Q: The target is a thioredoxin domain-containing protein from Pseudomonadota, with this sequence: MTVPSWVGKVEELDATAFNRLARSSNVPILLYIGAPWCPPCTTMGPAVEKAAEDFGGHVRVVKVNAATDSQLLNSLKVAAVPMIVLYGEYGRELGRYLGNLSAREISRWVRTKFSQEQQEAYALVS

The starting design is a 90-residue minibinder: SKELKKLGKKVEKQLKKELRKLIKREGIELSLRVGPNYIEPENPKAVFVLLTVRFPSGKVFRTYLFVKSKKVKDIVKVLVKVVKEVVAQQ

In silico complex, binder last:
């Protein structure tokens, strides 16, 4: 079987595509909200990419551009970037974190949103 | 601009006043800069704010806000929420 194209990568989507994905996804989604002119996003973007590689097929990673998608920002009540939001199955928000993090900190933060049993089932590692 | 620098100083002063107890309790240092609206440069009501929060551990959080108001009280209201969120994430 082929590995899905999203595995280990960060996909950039607009709000419509993200909402459609979240409603149908049977794997957790890490949403990264950033902007190209956002100084702290210059360190956060690469960290999110590294975390995506580490998550493999256990967490799908999506980026949305805050500069072009004000409707999504309003619906999520996002006032600041960079931000990550973790969604469980079918769009349930499990948590959010505001500010920049290292890849290791992102992975650790993601693990805190799952029970020990879920962490073992998802094979989540730092 | 000189106007945005003056606004930034007023916003920073008022923010530190409102968060005085939290700043002392957590030992944090706040700094910020107010900049022009890069998305809608002709919109006179909008600004960007770069907020930096430094913890005694040396951890530094930086975040970038788009605020559709140049009123000091409106900008500070948003920043109070953001600082409290950043502190609570520890």
């Amino acid at each position: 079987m082929t590995v899905p194209s999203w595995v280990g990568k960060v996909e950039e989507l607009d709000a419509t595509a993200f909402n459609r994905l979240a409603r149908s996804s049977n794997v957790p989604i890490l949403l990264y909200i950033g902007a190209p002119w956002c100084p702290p996003c210059t360190t956060m973007g690469p960290a999110v990419e590294k975390a995506a590689e580490d998550f493999g097929g256990h967490v799908r990673v999506v980026k949305v551009n805050a500069a072009t998608d004000s409707q999504l920002l309003n619906s999520l009540k996002v006032a600041a970037v960079p931000m990550i939001v973790l969604y469980g199955e079918y769009g349930r928000e499990l948590g959010r974190y505001l500010g920049n993090l290292s890849a290791r900190e992102i992975s650790r933060w993601v693990r805190t949103k799952f029970s020990q049993e879920q962490q073992e089932a998802y094979a989540l590692v730092s | 601009s000189k106007e945005l620098k003056k606004l930034g100083k007023k916003v920073e002063k008022q923010l530190k006043k409102e968060l005085r107890k939290l700043i002392k309790r957590e030992g944090i240092e706040l700094s910020l800069r107010v900049g022009p609206n890069y998305i809608e440069p002709e919109n006179p009501k909008a600004v960007f704010v770069l907020l930096t929060v430094r913890f005694p551990s040396g951890k530094v959080f930086r975040t970038y806000l788009f605020v559709k108001s140049k009123k000091v009280k409106d900008i500070v209201k948003v920043l109070v929420k953001v600082v409290k969120e950043v502190v609570a994430q520890q």

A: Every structure and binding effect described here is predicted by computation, not measured.

Q: What happens with isoleucine in place of Gln89, in the binder's second helix?

A: Computed binding goes down. Gln89 rests against the target's Tyr97 and Leu98 and hydrogen-bonds to the Leu98 backbone. Isoleucine's side chain cannot make that bond, which may matter, but the mutant's position on the target is too uncertain to read its contacts. The starting design remains the parent, the best so far, from which each mutant is made.

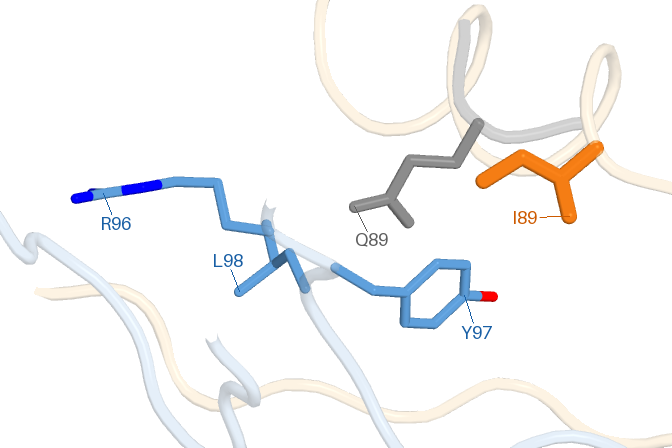
Isoleucine (orange) in place of Gln89 (gray), with target residues Arg96, Tyr97 and Leu98 in blue. Each close-up shows one of several predicted models, with close polar atoms joined by dashes; the text goes by what most predictions agree on, which may be fewer bonds.

Q: And threonine in place of Lys59 with leucine in place of Tyr64, both in the binder's third strand?

A: This mutant scores about level with the parent and is set aside. Position 59 loses its salt bridge to the target's Glu105. Leu64 still meets target Trp37 and Cys38 and keeps a backbone hydrogen bond with Val81, but does not reach Pro39 or Pro40. The binder's Phe66 gains a backbone bond with Ala79, while its Arg62 loses one to Asn100 and its Leu65 leaves Ala80. Gains and losses may cancel.

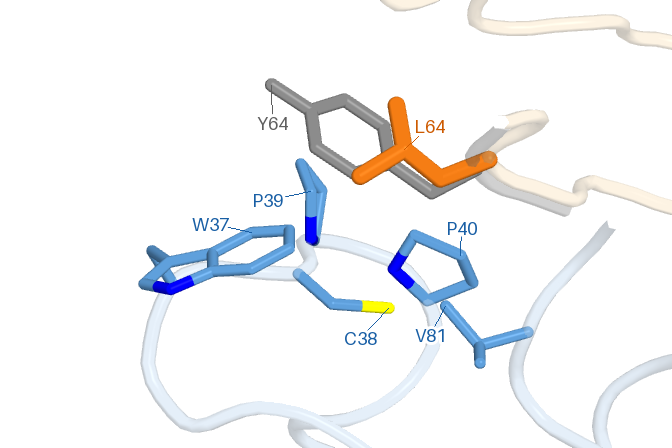
Leucine in place of Tyr64, beside target Trp37, Cys38, Pro39, Pro40 and Val81.

Q: On the same strand, what about tyrosine in place of Phe61 and glycine in place of Leu65?

A: The modelled interaction gets weaker. Tyr61 keeps phenylalanine's contact with target Tyr97 and adds a hydrogen bond to it. Leu65 sits against target Ala80, whereas glycine only grazes Ala79 and Ala80. Flexible glycine may loosen the strand, though either mutation could be responsible.

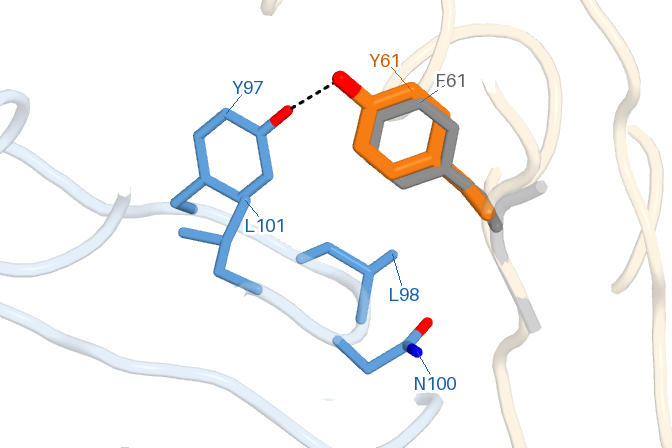
Tyrosine in place of Phe61, near target Tyr97, Leu98, Asn100 and Leu101.

Q: What does serine in place of Phe48, in the second strand, do?

A: Computed binding hardly moves, so the parent stays. The phenylalanine ring lies against target Trp37, while serine finds no lasting partner. Binder Phe66 again gains its backbone bond with Ala79. The ring at position 48 seems dispensable here.

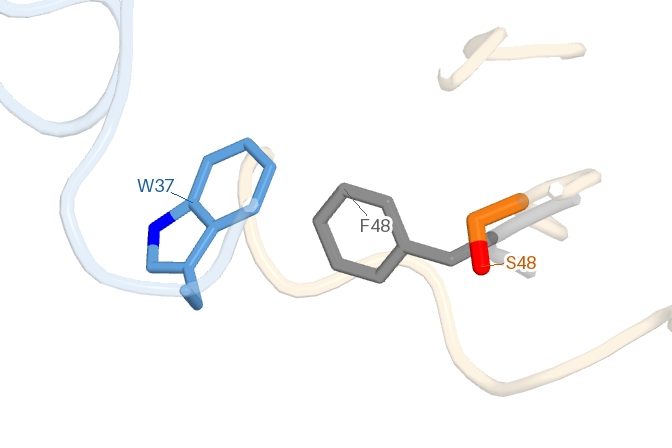
Serine in place of Phe48, with target Trp37.

Q: How about leucine in place of Ile39, in a binder loop, together with leucine in place of Tyr64?

A: The modelled interaction gets stronger, and this mutant becomes the parent. Position 39 shifts from target Trp37 to Ala67. Leu64 gives up Pro39 and Pro40 but holds Trp37, Cys38 and the Val81 bond. Binder Phe66 now both leans on Ala79 and bonds to its backbone, while Leu65 loses contact with Ala80 and Gln89 stops packing against Leu98. A smaller residue at 64 may let the strand settle differently, but neither mutation is tested alone.

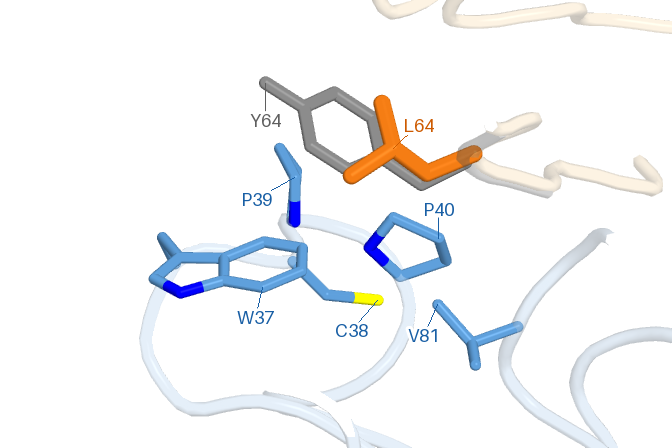
Leucine in place of Tyr64, with the target's Trp37 to Pro40 and Val81.

Q: Next, tyrosine in place of Phe66, in the third strand, and serine in place of Glu85, in the second helix?

A: The mutant scores below the new parent. Phe66 nestles among the target's Trp37, Leu73, Ala79 and Val81; tyrosine keeps only the backbone bond with Ala79. Its hydroxyl plausibly fits that nonpolar patch poorly. Serine also drops a faint contact with target Leu98, so the cause is not isolated. Binder Leu65 regains Ala80.

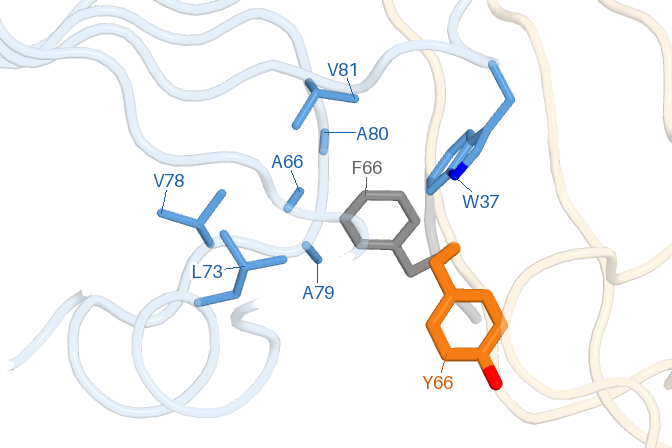
Tyrosine in place of Phe66, among target residues including Trp37, Leu73, Ala79 and Val81.

Q: What comes of lysine in place of Tyr38, in the binder loop, with tyrosine in place of Leu64?

A: Computed binding goes down. Either residue at 38 touches target Trp37. Tyr64 recovers target Pro39 and Pro40, and Leu65 recovers Ala80, but binder Phe66 stops packing against Trp37, Ala79 and Val81. The two rings at 64 and 66 may compete for a good fit, although lysine could also contribute.

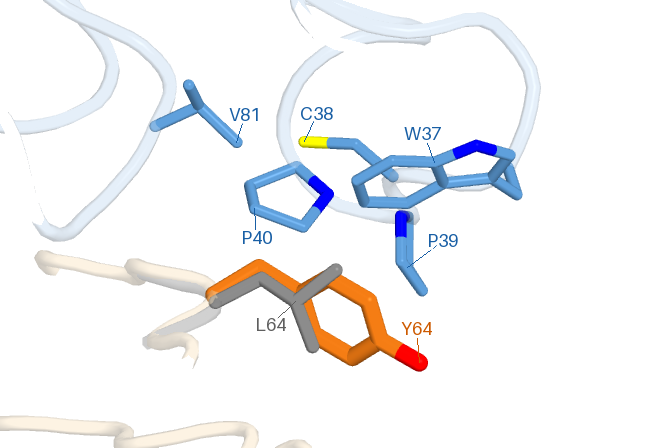
Tyrosine in place of Leu64, beside the target's Trp37 to Pro40 and Val81.

Q: And phenylalanine in place of Leu50, in the second strand, with leucine in place of Phe66?

A: The modelled interaction weakens. Position 50 loses its hold on target Pro40. Leu66 merely brushes Ala79, without phenylalanine's nonpolar contacts or backbone bond. Binder Thr63 also loses its hydrogen bond to the Val81 backbone, though Leu65 and Gln89 regain packing with Ala80 and Leu98. The result fits a preference for phenylalanine at 66 without isolating it.

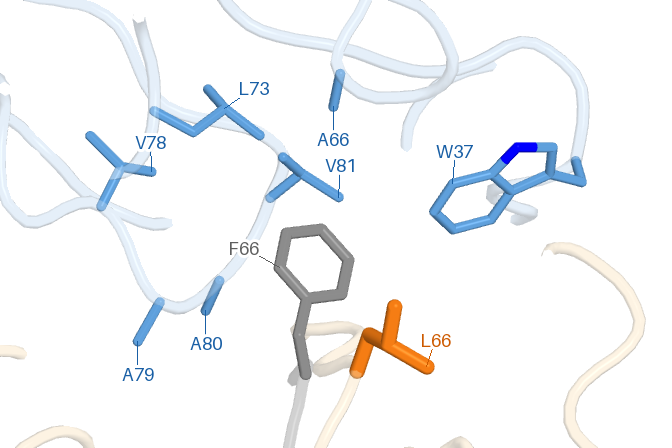
Leucine in place of Phe66, with target residues including Trp37, Leu73, Ala79 and Val81.

Q: What about valine in place of Leu64?

A: Computed binding is essentially unchanged, and leucine stays. Valine preserves the contacts with target Trp37, Cys38 and Val81, and picks up Pro40 as binder Leu50 lets go of it. Either aliphatic side chain appears to serve.

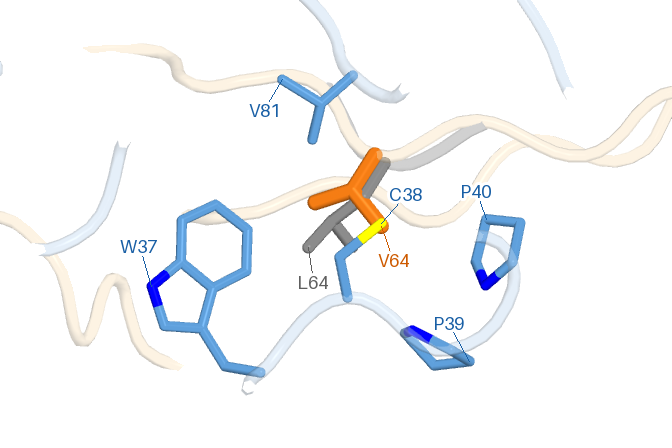
Valine in place of Leu64, next to target Trp37, Cys38, Pro39, Pro40 and Val81.

Q: How does proline in place of Thr63, in the third strand, fare with methionine in place of Gln89?

A: It scores far below the parent. Both positions still touch the target around Leu98, and binder Leu64 gains packing against Val81. However, the hydrogen bonds from Thr63 to the Val81 backbone and from Gln89 to the Leu98 backbone disappear. Proline lacks a backbone amide hydrogen and often distorts strands, so it may do harm beyond any lost bond; its share is unknown.

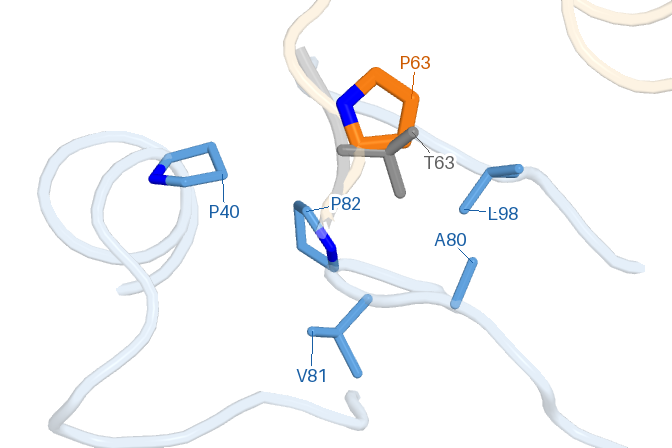
Proline in place of Thr63, near target Pro40, Val81, Pro82 and Leu98.

Q: At those same positions, tyrosine in place of Thr63 and glutamate in place of Gln89?

A: Computed binding drops sharply. The parent's residues bond to the backbone of target Val81 and Leu98, but the mutant has no reliable predicted placement to compare. Tyrosine may be too bulky, and charged glutamate cannot donate a hydrogen bond as glutamine does. Both explanations are inferences.

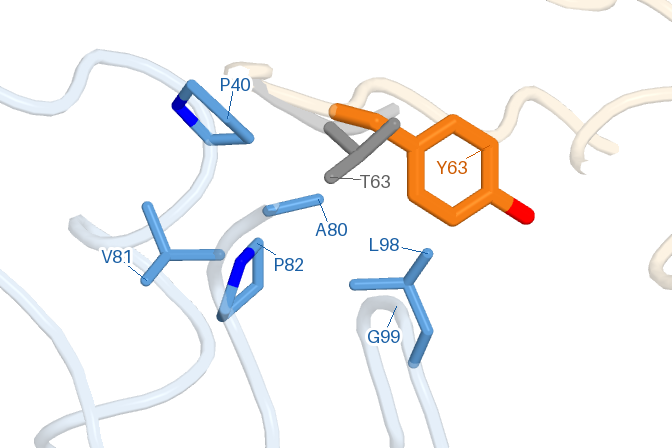
Tyrosine in place of Thr63, with target residues including Pro40, Val81, Leu98 and Gly99.

Q: What does phenylalanine in place of Tyr38 do?

A: The modelled interaction stays about the same, and so the parent is retained. Tyrosine lies against target Trp37, while phenylalanine makes no consistent contact, suggesting that this ring contributes little.

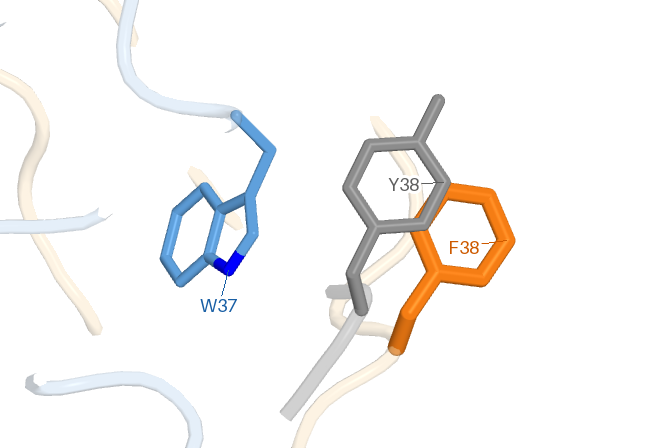
Phenylalanine in place of Tyr38, with target Trp37.

Q: And isoleucine in place of Phe61?

A: Computed binding goes up by a large margin, making this the parent. Phe61, in the outgoing parent, covers target Leu98 and Gly99; isoleucine sits against Tyr97. The binder's Val86 and Gln89 now press on Leu98, and its Leu65 on Ala80. A compact, branched side chain suits a strand and may give the second helix room to approach. Thr63 loses its bond to Val81, so that bond appears not to be essential.

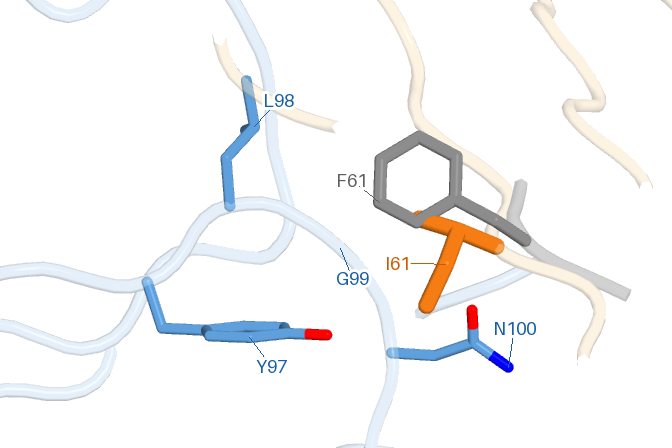
Isoleucine in place of Phe61, beside target Tyr97, Leu98, Gly99 and Asn100.

Q: What follows from methionine in place of Ile61 and proline in place of Phe66?

A: This mutant scores below its parent. Methionine keeps target Tyr97 and adds Gly99. Proline only skims Ala79, where Phe66 has a backbone bond along with packing against Trp37, Ala79, Ala80 and Val81. The lost contacts point toward proline, though the two effects are not separated.

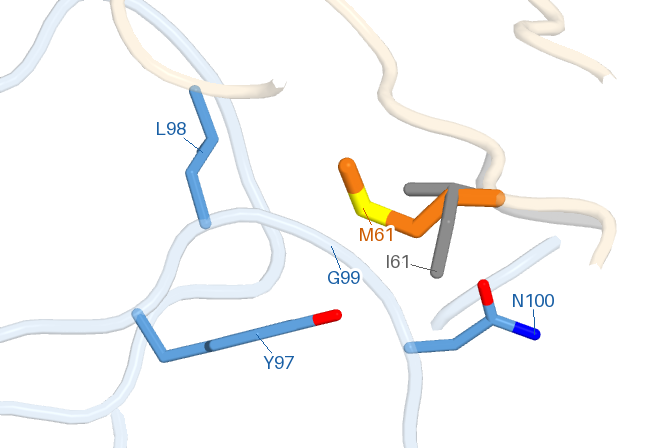
Methionine in place of Ile61, with the target's Tyr97 to Asn100.

Q: How about asparagine in place of Val60, in the third strand?

A: Computed binding holds steady, and valine stays. Both residues come only just within reach of target Asn100, which probably explains why added polarity matters little.

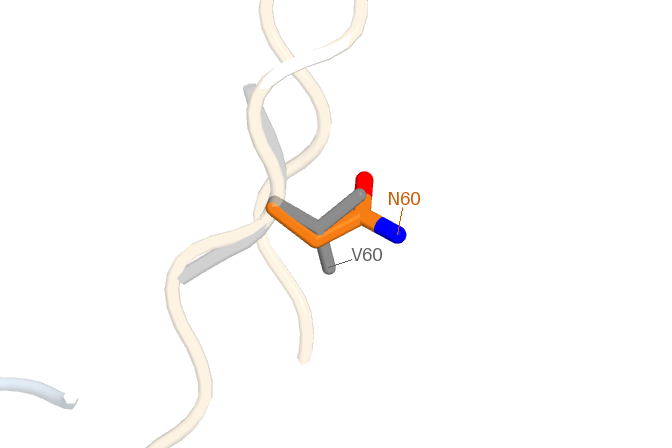
Asparagine in place of Val60, with no target residue near enough to show.

Q: And arginine in place of Tyr38 with alanine in place of Leu65?

A: The modelled interaction gets stronger, and both mutations are carried forward. Tyr38 has no stable target contact in this parent, whereas arginine lies against Trp37, possibly helped by attraction between its positive charge and the aromatic ring. Alanine trades leucine's packing against target Ala80 for a light touch on Ala79 and Ala80. A large side chain at 65 seems unnecessary, but the credit belongs to the pair.

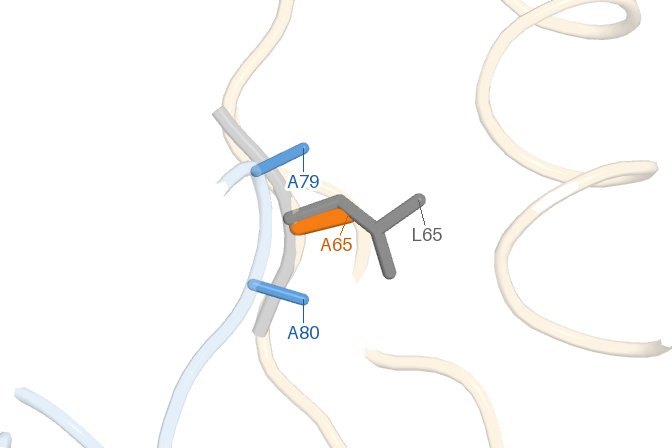
Alanine in place of Leu65, beside target Ala79 and Ala80.

Q: Which design comes out best overall?

A: That last mutant, which scores far above the start and has a confidently predicted interface. It carries Arg38, Leu39, Ile61, Leu64 and Ala65: SKELKKLGKKVEKQLKKELRKLIKREGIELSLRVGPNRLEPENPKAVFVLLTVRFPSGKVIRTLAFVKSKKVKDIVKVLVKVVKEVVAQQ

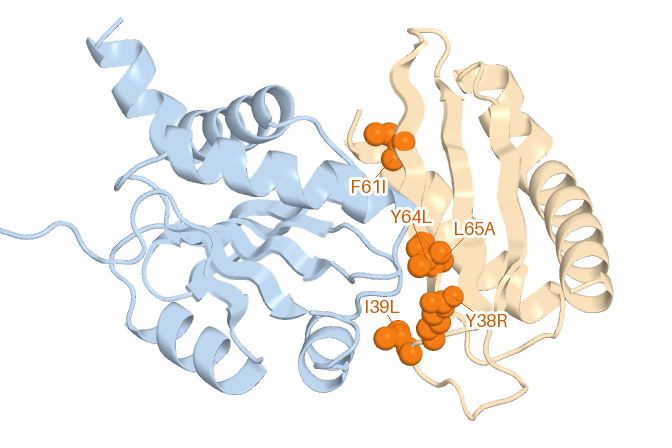
The final complex, with the target pale blue, the binder pale orange and side chains that differ from the start as orange spheres.

Q: What does this target want from a binder?

A: The predictions favor a strand that pairs with the target's exposed backbone, binder position 64 with Val81 and 66 with Ala79, while its side chains cover the nonpolar surface nearby. Leucine or valine suits 64, and phenylalanine suits 66. Isoleucine at 61, against target Tyr97 and Gly99, is the only mutation that raises computed binding on its own.

Beside it, the binder's Thr63, Glu85, Val86 and Gln89 gather around target Leu98. Glutamine is favored at 89, where it can bond to the backbone. In the binder loop, Arg38 and Leu39 meet target Trp37, though each arrives alongside another mutation. Binder Lys59 and Arg62 add polar links to Glu105 and Asn100, of untested individual value, while positions 48 and 60 tolerate the polar residues tried.

The predictions disfavor isoleucine at 89. On the less certain evidence of paired mutations, they also argue against proline at 63 or 66, glycine at 65, tyrosine at 63 or 64, and giving up Phe66 for leucine or tyrosine.